Client: A glutamate on one loop of my target has several binder side chains gathered around it. The target is a DUF6894 domain-containing protein from Bradyrhizobium, possibly just one domain of it, and the binder is a nanobody.

Target sequence: MARYYFDLRDGAELFRDEEGVELPTVRAAEVEAVRALGGLVRDVEPAAEGRDMIIDVRNDDGPVSQVSLVFAINRHGSHS

Starting nanobody: EVQLVESGGGLVQPGGSLTLSCAASGFTFSDYYMAWYRQAPGKKRELVAGISRRGRTYYMDSVKGRFTISRDNAKNSVYLQMNSLRAEDTAVYYCAAGRLFMYSVDYWGQGTLVTVSS

What holds them together?

Consultant: All structures and binding effects here are computed predictions, not measurements. Numbering runs sequentially along each chain, without an antibody scheme.

Your glutamate is target Glu19, which hydrogen-bonds to binder Tyr33 and Ser52 and forms a salt bridge with binder Arg53. The binder's CDR3 loop lays Phe101 and Tyr103 against the target's strands and helix. Its framework contributes too: Leu47 and Met60 touch target Phe15, Tyr37 meets target Leu40, and Lys44 pairs with target Asp10. Each mutant is compared with the reference, meaning the best design so far.

Client: Is p.Ser52Arg + p.Phe101His predicted to be the better binder?

Consultant: No, it is predicted to be far worse, with no reliable placement on the target. In the reference, Ser52 in CDR2 bonds to target Glu19, and Phe101 rests against target Phe6, Glu32 and Ala36. Arginine may crowd the loop, or histidine may be too polar for that patch; their effects cannot be separated.

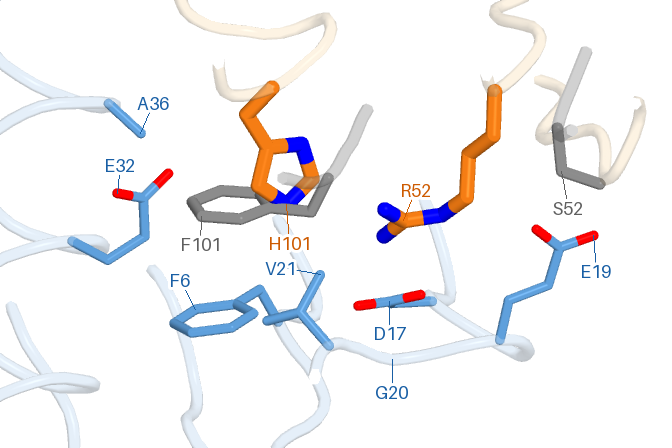
The p.Ser52Arg + p.Phe101His sites near target Phe6, Glu19, Glu32 and Ala36, with old side chains gray, new ones orange and target residues blue. Each close-up shows one of several predicted models, with close polar atoms joined by dashes; the text counts only contacts that most of the models share.

Client: Where does p.Arg56His land relative to the reference?

Consultant: On par in predicted binding, so the reference stays. In CDR2, Arg56 lies against target Glu18, while histidine touches both Glu18 and Glu19. Binder Arg54 gains a salt bridge to target Glu19 as binder Tyr33 loses its hydrogen bond there, so the changes may cancel.

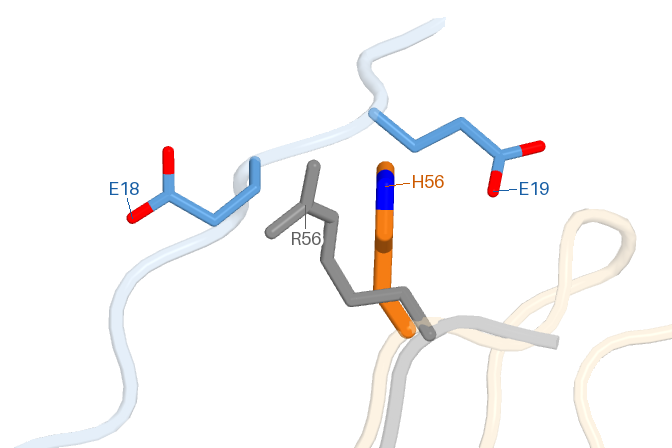
The p.Arg56His site with target Glu18 and Glu19.

Client: Is the p.Tyr58Asn version a better binder than the reference?

Consultant: Yes, it is predicted to be better and becomes the reference. The CDR2 tyrosine only skims the target from Phe15 to Glu19, whereas asparagine hydrogen-bonds to the backbone of target Arg16. A short polar group plausibly suits that backbone better than a bulky ring. Again, binder Arg54 gains a salt bridge to target Glu19 and Tyr33 loses its hydrogen bond.

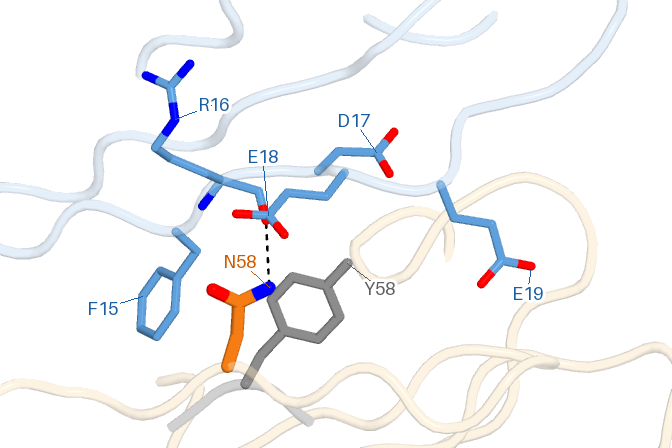
The p.Tyr58Asn site beside target Phe15 through Glu19.

Client: Is p.Ser104Leu good or bad news for binding?

Consultant: Bad news: predicted binding is worse. Ser104 in CDR3 hardly reaches target Ala36, while leucine contacts Glu32, Arg35 and Ala36 on the target helix. The added contact may fail to pay because it sets a greasy group against charged residues.

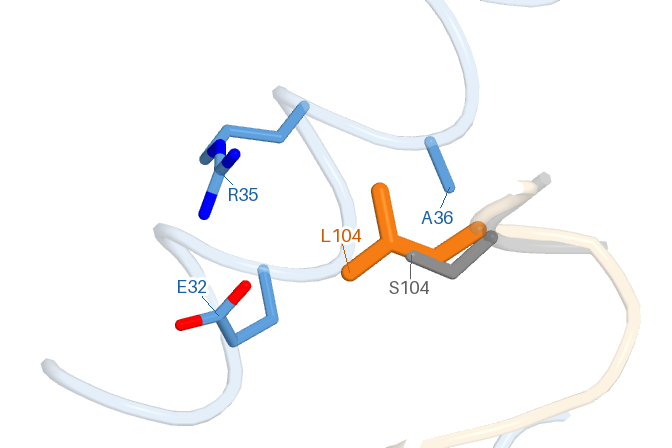
The p.Ser104Leu site with target Glu32, Arg35 and Ala36.

Client: Is binding lower or higher after p.Tyr59Gln?

Consultant: Lower, as modelled. Either residue at this CDR2 position only grazes target Phe15. Elsewhere, binder Tyr103 trades its packing against target Phe15 for hydrogen bonds to the target backbone, and binder Arg54 loses its salt bridge, so the cost may be indirect.

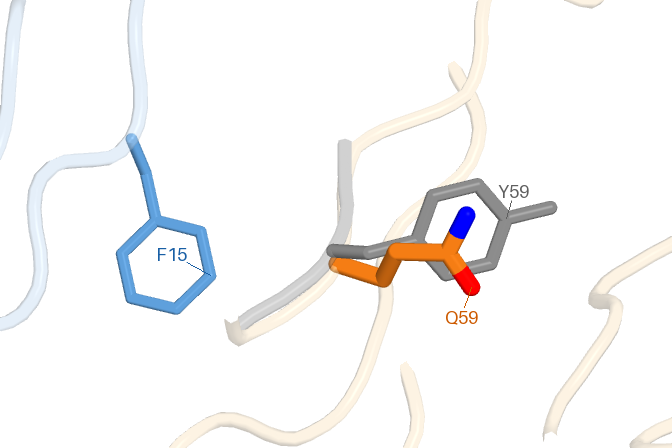
The p.Tyr59Gln site with target Phe15.

Client: Is p.Phe101Trp predicted to be the better binder?

Consultant: No, far worse by prediction. Phenylalanine fits between the target's strand residue Phe6 and helix residues Glu32 and Ala36, but the tryptophan mutant has no trustworthy bound arrangement. Its larger ring system probably exceeds the space available.

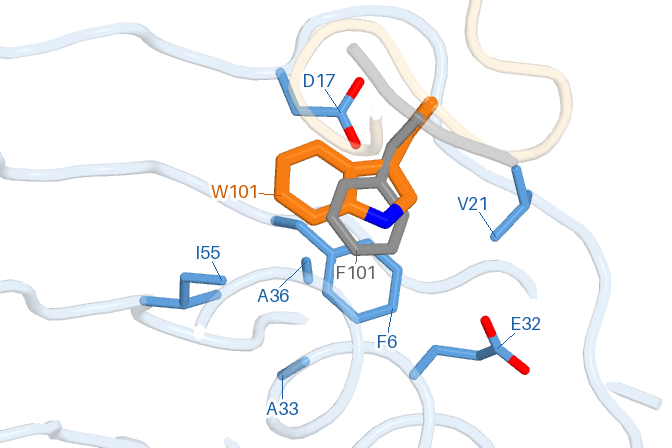
The p.Phe101Trp site with target Phe6, Glu32 and Ala36.

Client: Where does p.Phe101Pro land?

Consultant: Far below the reference in predicted binding, and its position on the target is uncertain. Proline removes the aromatic ring that meets target Phe6 and restricts the backbone, which could also distort CDR3.

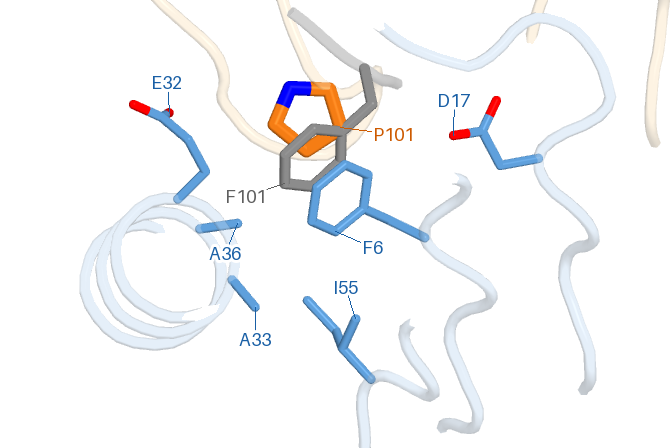
The p.Phe101Pro site with target Phe6, Glu32 and Ala36.

Client: Does p.Ser52Asn + p.Ser104Asp make a better binder than the reference?

Consultant: No, it is expected to be a poorer one. Asn52 keeps the hydrogen bond to target Glu19, but binder Arg54 loses its packing and salt bridge there. Asp104 puts a negative charge near target Glu32, where serine is neutral. Either the disturbed loop contacts or charge repulsion could be responsible.

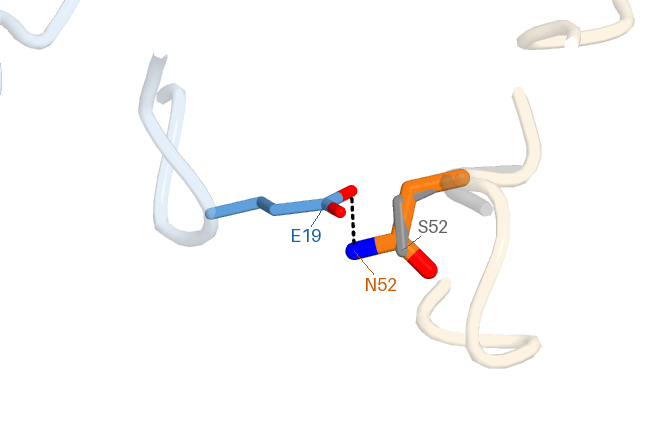
The p.Ser52Asn site with target Glu19.

Client: Is p.Tyr59Arg good or bad news?

Consultant: Bad news, with weaker binding predicted. Arginine, like tyrosine, scarcely meets target Phe15, and binder Asn58 gains contact with that residue. The contacts do not explain the decline.

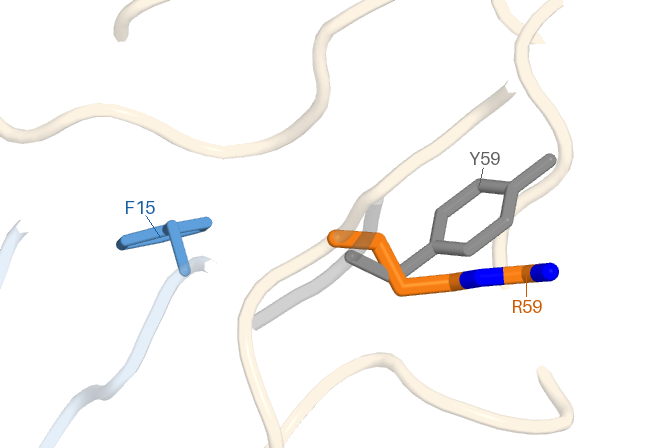
The p.Tyr59Arg site with target Phe15.

Client: Is binding lower or higher after p.Tyr103Trp?

Consultant: Higher in the prediction, and this becomes the reference, with Asn58 retained. Tyr103 contacts target Phe6, Leu8 and Phe15 and hydrogen-bonds to the Phe15 backbone. Tryptophan keeps that packing, extends to target Asp7, Arg16 and Asp17, and bonds to the Phe6 backbone instead. The broader ring seems to cover these strands well enough to outweigh the loss of binder Arg54's salt bridge.

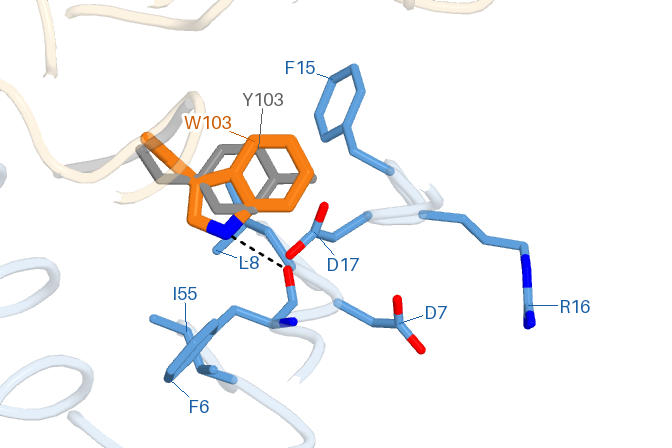
The p.Tyr103Trp site with target Phe6, Asp7, Leu8, Phe15, Arg16 and Asp17.

Client: Is p.Tyr33Lys predicted to bind better?

Consultant: No, it is predicted to bind far worse. Tyr33 in CDR1 lies against target Glu19, and lysine replaces that packing with a salt bridge. The charge pair apparently cannot substitute for the ring, which may help shape this part of the binder.

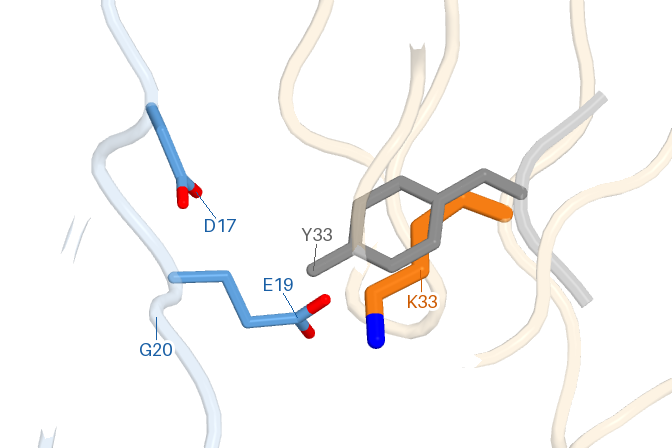
The p.Tyr33Lys site with target Asp17, Glu19 and Gly20.

Client: Where does p.Tyr33Phe + p.Phe101Ile land?

Consultant: Far below the reference, as computed. Phe33 still touches target Glu19, while Ile101 keeps target Phe6 and Ala36 but misses Glu32. Binder Trp103 also loses target Asp7, Arg16 and Asp17. A poorer CDR3 fit is plausible, though the missing tyrosine hydroxyl may matter too.

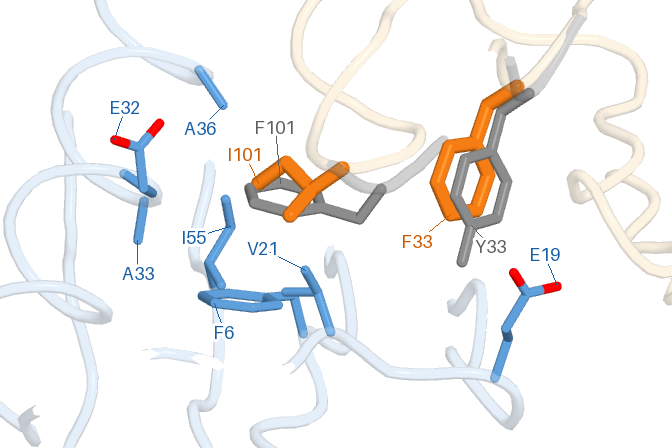
The p.Tyr33Phe + p.Phe101Ile sites with target Phe6, Glu19, Glu32 and Ala36.

Client: Is the p.Asn58Leu version a better binder?

Consultant: No, it is modelled as a much poorer one. Leucine leans on target Phe15, but its side chain cannot make asparagine's hydrogen bond to the target Arg16 backbone. Covering that polar backbone without offering a partner may be costly.

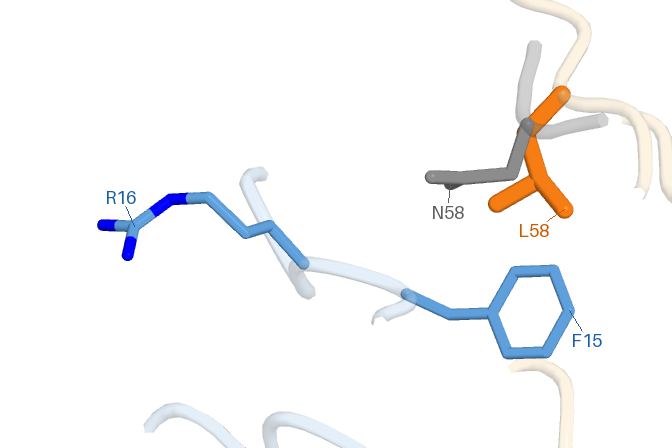
The p.Asn58Leu site with target Phe15 and Arg16.

Client: Is p.Arg53His + p.Ser104Lys good or bad news?

Consultant: Good news: predicted binding improves, and both mutations join the reference. Where serine barely reaches the helix, Lys104 lies along target Glu32 and Ala36 and forms a salt bridge with Glu32. His53 gives up arginine's bridge to target Glu19, but binder Arg54 and Arg56 each gain one. Better charge pairing is a likely reason, although neither mutation is tested alone.

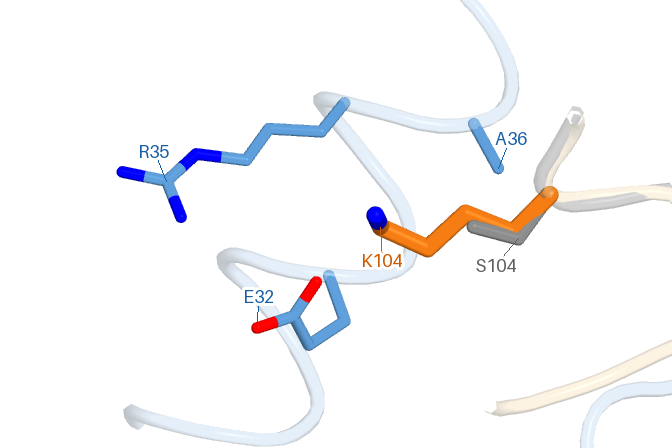
The p.Ser104Lys site with target Glu32, Arg35 and Ala36.

Client: Is binding lower or higher after p.Tyr33Asn + p.Leu100Arg?

Consultant: Much lower by prediction, with no dependable model of the complex. In the reference, Tyr33 rests on target Glu19 and CDR3's Leu100 on target Glu32. Arginine might seem a natural partner for glutamate, but both mutations replace packing surfaces with more polar groups, and either could do the damage.

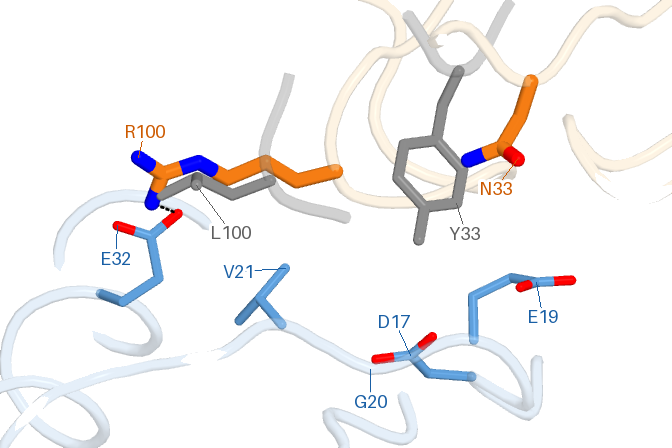
The p.Tyr33Asn + p.Leu100Arg sites with target Glu19 and Glu32.

Client: Is p.Asn58Tyr + p.Lys104Leu predicted to be the better binder?

Consultant: No, the prediction is far worse. Asn58 only brushes target Phe15 and Arg16 in this reference, and tyrosine makes little contact either. Leu104 loses the bridge to target Glu32 and sits against target Ala36, Gly39 and Leu40. The binder shifts, and its framework loses the contacts from Tyr37 to target Leu40 and from Lys44 to target Asp10. Both incoming residues also fare worse in earlier single comparisons, so both may contribute.

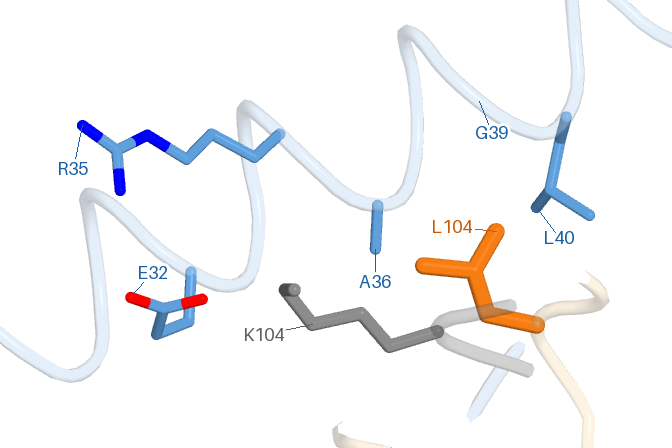
The p.Lys104Leu site with target Glu32, Ala36, Gly39 and Leu40.

Client: Where does p.Trp103Gln land?

Consultant: Far below the reference in the predictions, without a convincing bound position. Trp103 spans a target surface that includes Phe6, Leu8, Phe15 and Ile55. Glutamine can donate a hydrogen bond but presumably cannot replace so much hydrophobic contact.

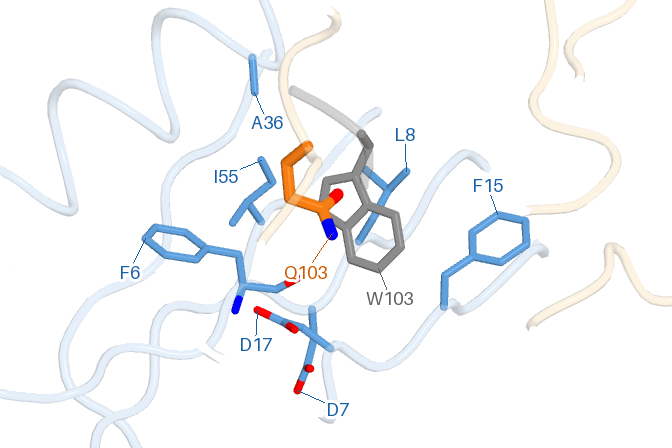
The p.Trp103Gln mutant laid onto the reference's pose, with target Phe6, Leu8, Phe15 and Ile55.

Client: Does p.Asn58Val + p.Lys104Arg make a better binder?

Consultant: No, predicted binding is on par, and the reference stays. Val58 packs against target Phe15, which asparagine only brushes. Arg104 preserves the salt bridge to target Glu32 but approaches the like charge of target Arg35. Both mutations may be tolerated, or one may offset the other.

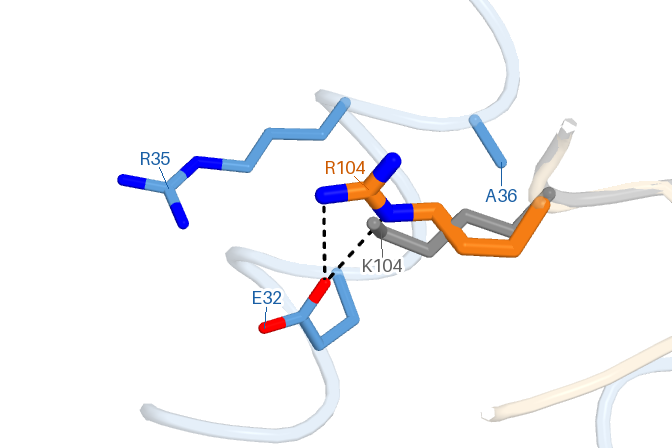
The p.Lys104Arg site with target Glu32, Arg35 and Ala36.

Client: Which design ranks highest overall?

Consultant: The one carrying p.Arg53His + p.Tyr58Asn + p.Tyr103Trp + p.Ser104Lys. It is predicted to bind far better than the start, and its interface is modelled with confidence.

Its sequence: EVQLVESGGGLVQPGGSLTLSCAASGFTFSDYYMAWYRQAPGKKRELVAGISHRGRTNYMDSVKGRFTISRDNAKNSVYLQMNSLRAEDTAVYYCAAGRLFMWKVDYWGQGTLVTVSS

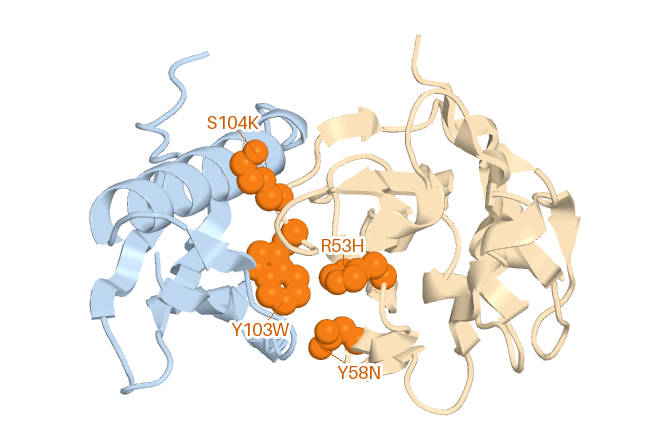
The whole final complex, with the target pale blue, the binder pale orange and side chains that differ from the start as orange spheres.

Client: What does this target want from a binder?

Consultant: The predictions favor an aromatic core in CDR3: tryptophan at binder position 103 across the target strands, and phenylalanine at 101 between strand and helix. Bigger helps at 103, yet tryptophan at 101 fares very badly, as does every mutant lacking Phe101.

Around that core, they favor a positive side chain at binder 104 facing target Glu32, rather than leucine or aspartate. Target Glu19 is best surrounded by binder Tyr33, Ser52 and CDR2 arginines, although which arginine supplies the salt bridge can vary. At binder 58, asparagine beats tyrosine and leucine; valine passes alongside Arg104, so compactness may matter as much as hydrogen bonding.

The favored design also retains Leu100, the framework contacts with target Asp10, Phe15 and Leu40, and binder Tyr59, despite its slight contact. Avoid swapping packing residues for charges merely because the target is acidic: lysine at binder 33 makes its salt bridge and is still predicted to bind far worse.